Substitutions in a minibinder against a flavodoxin-like protein

The binder covered a short helix rich in phenylalanine and methionine, along with several neighboring loops, on a flavodoxin-like domain-containing protein from Candidatus Bipolaricaulota. All structures and binding outcomes here were computed predictions, not measurements.

Target sequence: MKTAVVYYSRFGTTRIVATALAQELGAEVREIKAVRECGFMGMGFRSVFGIRMPIRPMNLDFAGVERVVLCTPIWAGKPANPARTFLQEAKLEGKKLAIAFTTGGGETGPALEAVRKLAAGKGVEVKLLGAIVTRNKDEGKLRAEGKGLAGKLAG

Starting sequence of the 89-residue binder: ESRLEREIRAAKEQIDDLREGDSALKAMAGFSEEQSREVKRKFLLFSKENGEVDTSFLDNLFRNGSLKQIREVVQELIPEEEARLAELQ

Backbone model:
């Protein structure tokens, strides 16, 4: 299945996971970049109040791709604000959408539900691929876990 | 980028973040007790979910302080960080 991996990463851990997953799948990679990155308080308050974070221009057209895998951290029980902006703007109609979360810990249910609500407006089916706890893990462990997510798609 | 250059950039980013925090907390000055508790709860959830940055100072501040007290701490930290930036330059 022709797959693209799309990710947002503020501090690099989601990038490690997403790029390892994409390498294992032989998938193309697209990075979501916020127009303006924020520090911890800025991210926190934007997440708490649901303030939209604009993203830099990127290819939002997935012609020739059957499945998009979105890799995003969880912020305040939702996908990170730039990843939510991507979901709002991307041309995902007719595609399969899989989600991989990164998190310091906690539940993924609310964040998955937030993705499903955004995707329902586009008529896109959403699969939770998994969640990777990033706390106290070095790059080698993050890469191994990212590669492990590929097995969830093959099945 | 040298170690000194990284330190300067980090200090500037921290000052910007503290100023954003001050502005946000100022805007919350009229919040009810319930609104304030909800903001703190959501911010602590955000902090717990972030495995990439040491947030123990902010966690303690948001757990134990009122939004007004949190803002007062932020306002005290700004000139301290500005002084540190000046020493680096």
């Amino acid at each position: 299945m022709k797959t693209a991996v799309v990710y947002y990463s503020r501090f690099g851990t989601t990038r490690i996971v997403a790029t390892a997953l994409a390498q294992e799948l032989g998938a193309e990679v697209r990075e979501i970049k916020a127009v303006r990155e924020c520090g911890f308080m800025g991210m926190g308050f934007r997440s708490v109040f649901g303030i939209r974070m604009p993203i830099r221009p990127m290819n939002l057209d997935f012609a020739g791709v059957e499945r998009v895998v979105l890799c995003t951290p969880i912020w305040a029980g939702k996908p990170a604000n730039p990843a939510r902006t991507f979901l709002q703007e991307a041309k995902l109609e007719g595609k399969k959408l899989a989600i991989a979360f990164t998190t310091g810990g906690g539940e993924t249910g609310p964040a998955l539900e937030a993705v499903r609500k955004l995707a329902a407006g586009k008529g896109v089916e959403v699969k939770l691929l998994g969640a990777i706890v990033t706390r106290n893990k070095d790059e080698g462990k993050l890469r191994a876990e990212g590669k492990g997510l590929a097995g969830k798609l093959a099945g | 980028e040298s170690r000194l250059e990284r330190e300067i950039r980090a200090a500037k980013e921290q000052i910007d973040d503290l100023r954003e925090g001050d502005s946000a907390l100022k805007a919350m000055a009229g919040f009810s007790e319930e609104q304030s508790r909800e903001v703190k709860r959501k911010f602590l959830l955000f902090s717990k979910e972030n495995g990439e940055v040491d947030t123990s100072f902010l966690d303690n501040l948001f757990r134990n302080g009122s939004l007004k007290q949190i803002r007062e701490v932020v306002q005290e930290l700004i000139p301290e960080e500005e002084a540190r930036l000046a020493e680096l330059q």

The binder's first two helices and the loop after them made most of the contacts. Each trial made one substitution in the template, meaning the best design so far, and was compared with it.

In trial 1, once E20L was introduced, the predicted interaction weakened sharply. E20, in the binder's first helix, had formed salt bridges with the target's R36 and R46. Leucine still touched R46 but had no charge to pair with either arginine, which probably accounted for the loss.

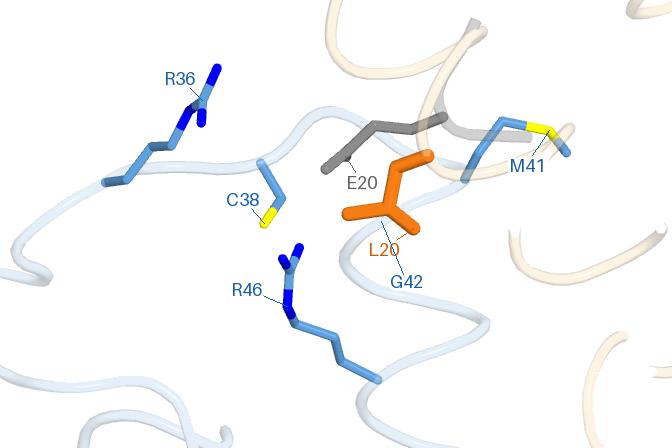
E20L near target R36 and R46, with the old side chain gray, the new one orange and target residues blue. Each close-up shows one of several predicted models, with close polar atoms joined by dashes; the text counts only contacts that most of the models share.

When trial 2 put D17L into the template, modeled binding was greatly weakened. D17, also in the first helix, had hydrogen-bonded to the backbone of target F40, M41 and G42. These residues begin the target helix, where exposed backbone NH groups welcome a carboxylate cap. Leucine cannot provide one, and the variant could not be placed reliably on the target.

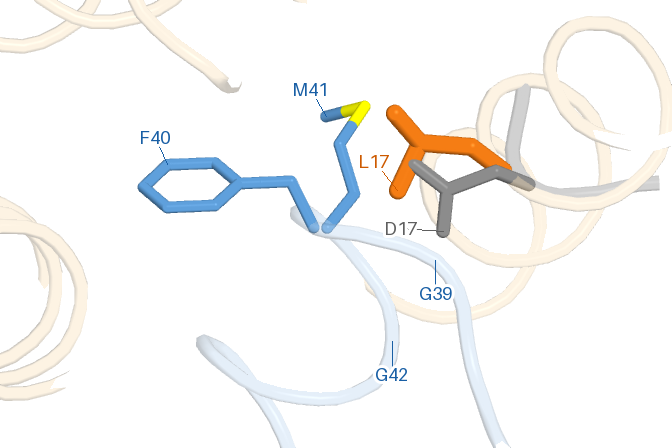
D17L laid onto the earlier design's pose, with target G39, F40, M41 and G42.

The L45N form of the binder, in trial 3, was predicted to grip the target less tightly. L45, in the binder's second helix, had rested against target A76, whereas asparagine found no lasting contact. A shorter, polar side chain was presumably a poorer cover for that alanine's methyl group.

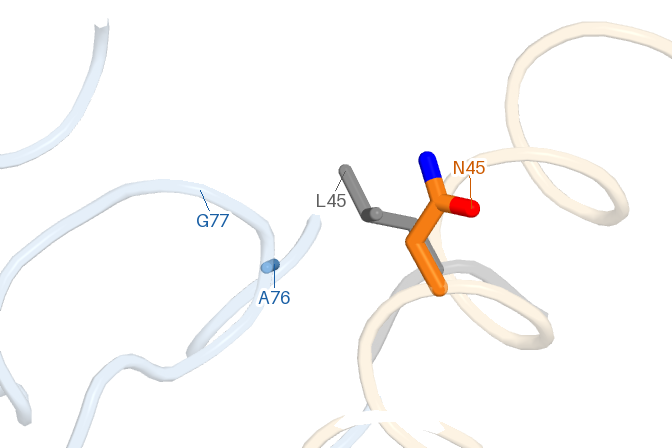
L45N beside target A76 and G77.

In trial 4, E49D looked like a wash in the prediction. E49, at the end of the binder's second helix, had hydrogen-bonded to the backbone of target A76, G77 and G104. Aspartate kept those bonds while leaning on target I74 instead of A76, so this loop appeared to accommodate either acid.

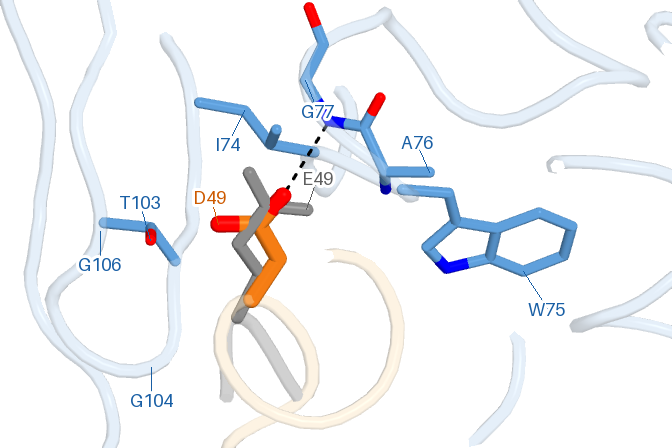
E49D among target I74, A76, G77 and G104.

For F43L, in trial 5, predicted affinity fell below the template's. The ring of F43, in the binder's second helix, had spanned target F40, M41, G44, F45 and V48. Leucine no longer reached F40 or M41, suggesting that hydrophobicity was insufficient without the breadth of a ring.

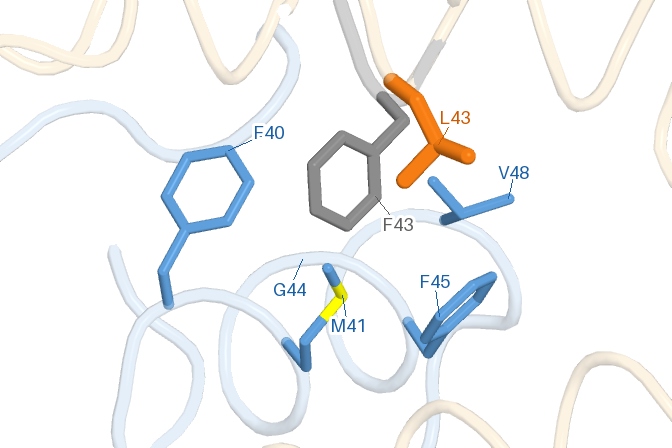
F43L against target F40, M41, G44, F45 and V48.

Trial 6 made T55Y, and computed binding deteriorated. Threonine and tyrosine both touched target F40 from the loop after the binder's second helix, but binder N50 lost contact with F40 and binder F62 with target M41. The larger ring may have disturbed its neighbors, though the contacts did not settle the cause.

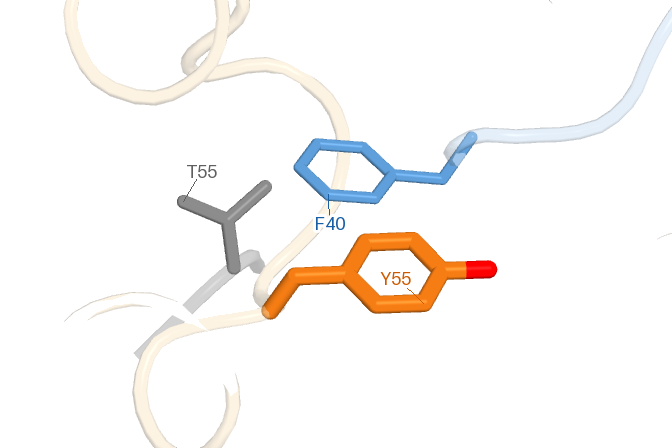
T55Y beside target F40.

Once E20K was introduced in trial 7, the modeled interaction became far weaker. No dependable bound arrangement emerged. Lysine put a positive charge where the binder's glutamate had paired with target R36 and R46, so repulsion probably compounded the loss of the salt bridges.

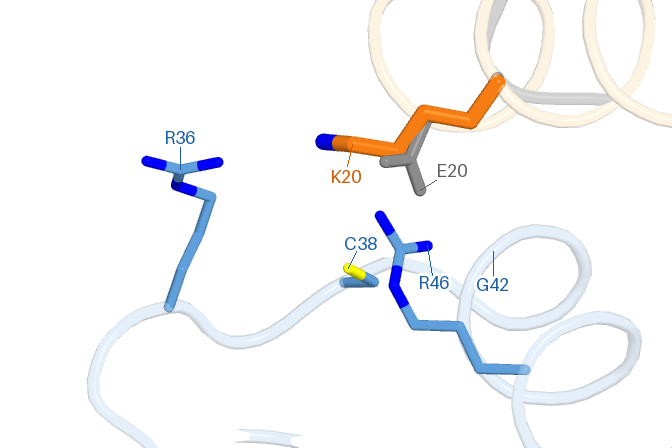
E20K with target R36 and R46.

With D17E in the template in trial 8, predicted binding was greatly reduced. The binder's glutamate kept the charge and the hydrogen bonds to target F40 and M41, but missed the backbone of G42. One extra methylene apparently spoiled the geometry of the cap, showing how much a conservative substitution can matter.

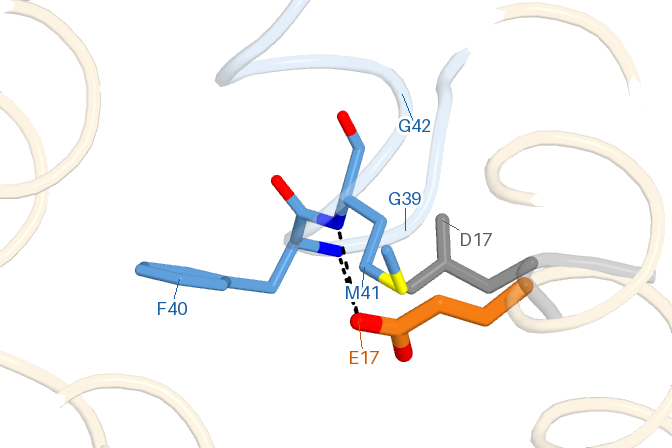
D17E with target G39, F40, M41 and G42.

The D17G form, in trial 9, was expected to hold the target far less tightly. With no side chain, the position kept only a backbone hydrogen bond to target G42. Binder E13 gained contacts with target R10, C38 and G39, but these evidently did not replace the aspartate cap.

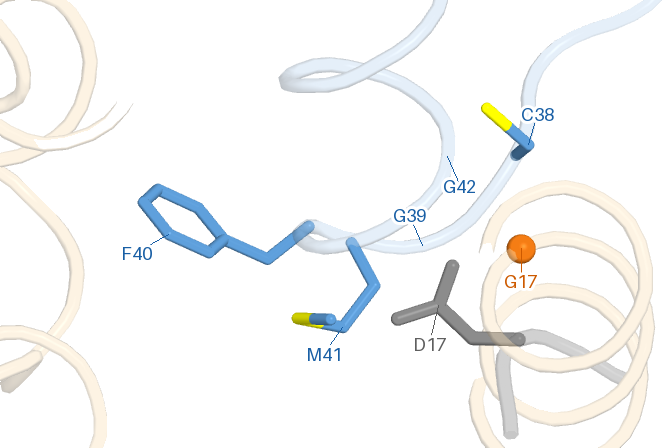
D17G near target G39, F40, M41 and G42.

In trial 10, E49Q looked like a predicted improvement, and it became the template. The binder's glutamine kept the backbone hydrogen bonds to target G77 and G104, traded the one to A76 for one to E107, and lay against I74. An amide can both donate and accept hydrogen bonds, which may have suited this stretch of exposed backbone.

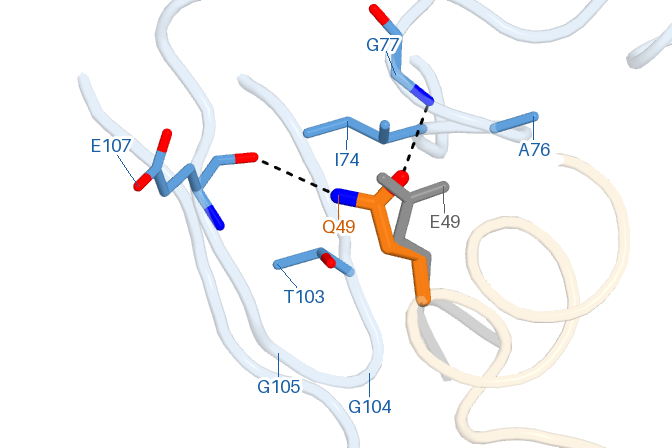
E49Q among target I74, A76, G77, G104 and E107.

For F43Y, in trial 11, predicted affinity stayed about level, and the template kept its phenylalanine. Tyrosine lost target V48 but still covered F40, M41, G44 and F45. Together with the leucine result, this suggested that the aromatic ring mattered and the hydroxyl added little.

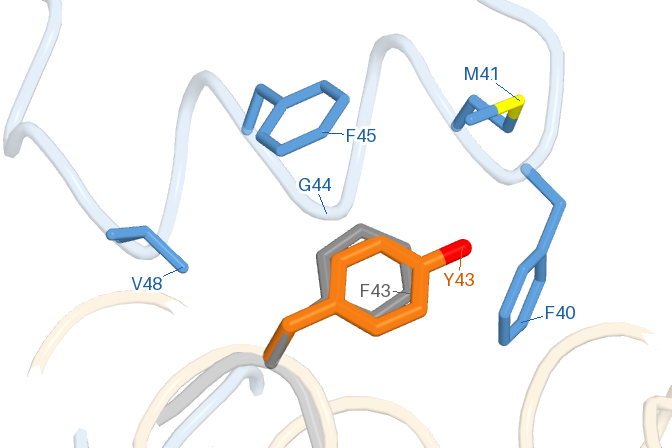
F43Y against target F40, M41, G44, F45 and V48.

Trial 12 made G51P, and computed binding improved, so the proline was carried forward. G51, in the binder's loop, had only grazed target G104, T134 and R135. Proline settled against G104 and R135, and neighboring binder N50 gained hydrogen bonds to target I74 and W75, although binder Q49 lost its bond to target E107. Proline restricts the backbone, so it may have both filled a gap and steadied the loop.

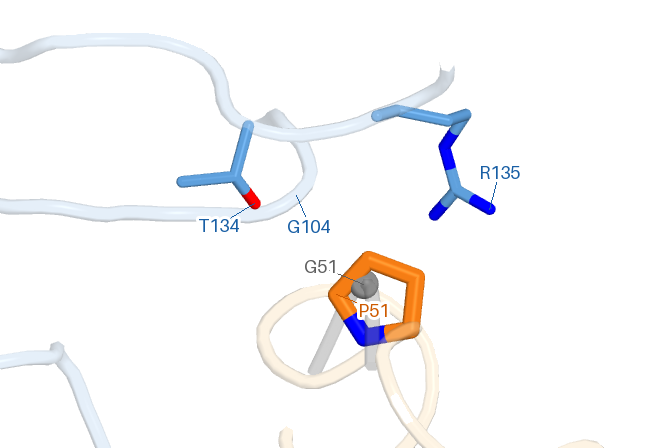
G51P with target G104, T134 and R135.

Once S36A was introduced in trial 13, the predicted interaction was essentially unaltered, and the substitution was not kept. Neither serine nor alanine at this position in the binder's second helix made persistent contact with the target.

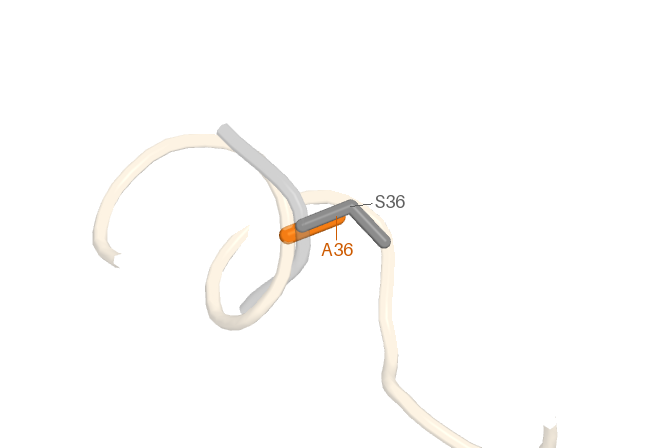
S36A, with no target residue close enough to be drawn.

When trial 14 put Q49D into the template, modeled binding was left about the same, and glutamine stayed. The binder's aspartate kept contact with target I74 and the bond to A76, lost those to G77 and G104, and gained one to T103. Aspartate had now matched both glutamate and glutamine, in different templates, so glutamine's earlier advantage could not simply be credited to removing a charge.

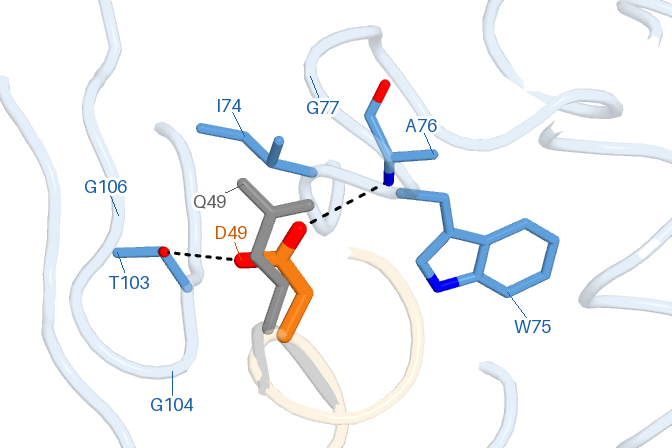
Q49D among target I74, A76, G77, T103 and G104.

The F46P form, in trial 15, was predicted to grip the target far more weakly. Binder F46 had bridged F40, M43 and G44 on the target helix and W75 and A76 on the adjacent loop. The proline variant had no convincing placement. It removed the aromatic ring and probably distorted the binder's second helix too, and the trial could not separate those effects.

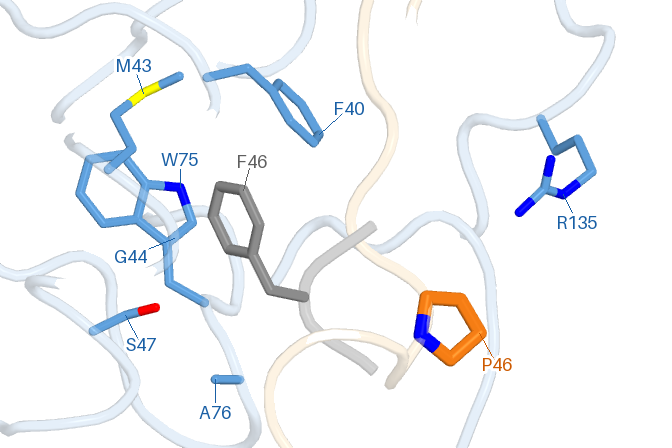
F46P laid onto the earlier design's pose, with target F40, M43, G44, W75 and A76.

Trial 16 tried D17E in the template now carrying E49Q+G51P, and the prediction was a large step backward. As before, the binder's glutamate bonded to the backbone of target F40 and M41 but not G42. The changes elsewhere had apparently not relaxed the need for the shorter acid.

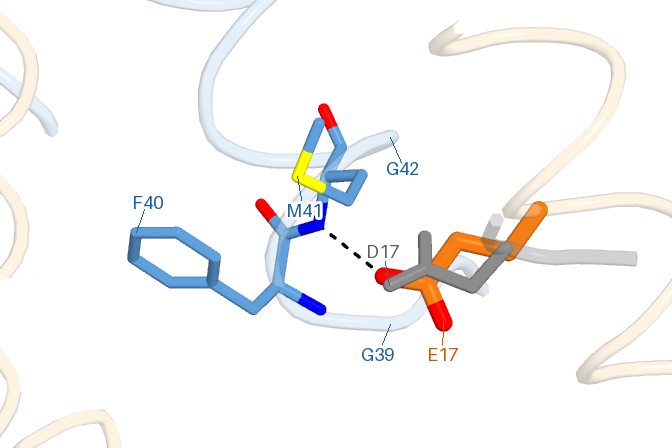
D17E beside target G39, F40, M41 and G42.

For F62S, in trial 17, predicted affinity dropped steeply. F62, in the binder's third helix, had covered target M41 and F45. Serine made no stable target contact, and binder V74 also lost touch with M41. The small polar residue probably left a hollow in the hydrophobic interface and may have loosened the binder's own core.

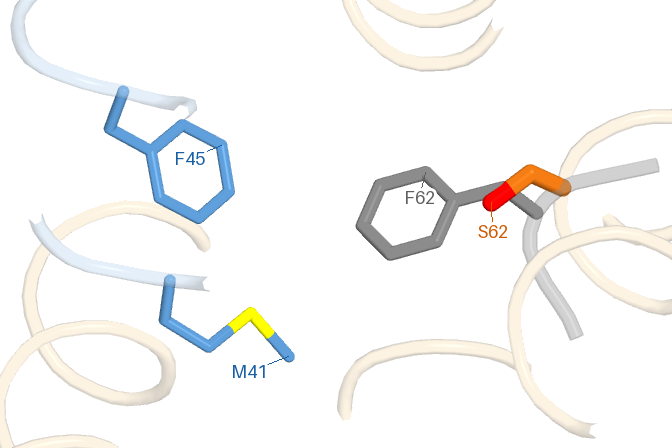
F62S near target M41 and F45.

Trial 18 made A24Y, and computed binding improved, so it joined the template. A24, in the binder's first helix, had touched only target F45, whereas tyrosine also reached F49, plausibly burying more aromatic surface. Binder E20 gained contact with target G42 and lost its salt bridge to R36 while keeping the one to R46, so the R36 pairing appeared dispensable here.

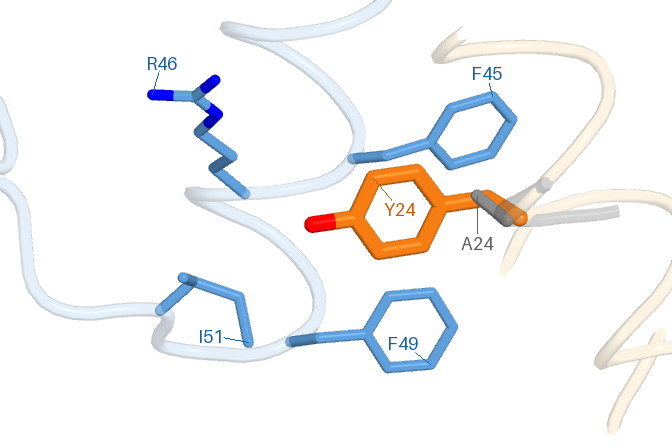
A24Y with target F45, R46, F49 and I51.

The best design carried A24Y+E49Q+G51P. It was predicted to bind far better than the starting design, with a confidently modeled interface.

Final sequence: ESRLEREIRAAKEQIDDLREGDSYLKAMAGFSEEQSREVKRKFLLFSKQNPEVDTSFLDNLFRNGSLKQIREVVQELIPEEEARLAELQ

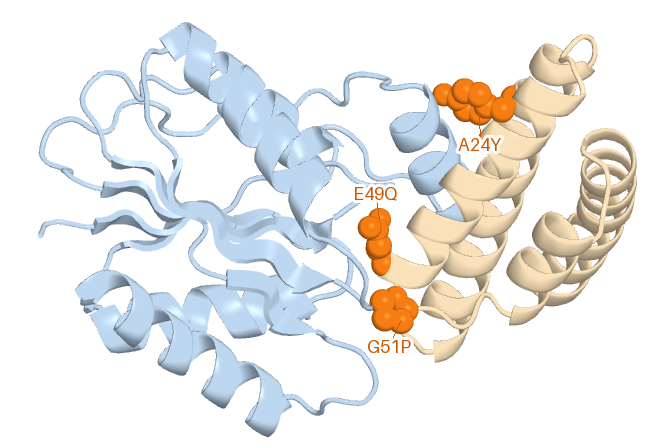
The whole final complex, with the target pale blue, the binder pale orange and the side chains that differ from the start as orange spheres.

Against this target, the predictions favored a broad hydrophobic face secured by precisely placed acids. Binder position 17 needed aspartate to cap the target helix at F40, M41 and G42, and position 20 favored glutamate facing target R46. Aromatic rings at binder positions 24, 43, 46 and 62 covered the target helix, with phenylalanine or tyrosine acceptable at 43. Along the target's loops, the predictions favored leucine at binder position 45, glutamine or aspartate at 49, and proline at 51.

They argued against lengthening or removing the aspartate at binder position 17, and against a hydrophobic or positive residue at 20. They also disfavored smaller side chains at 43, 45 and 62, proline in place of the helical F46, and tyrosine at 55. Added bulk was favored where it reached new target surface, as at 24 and 51.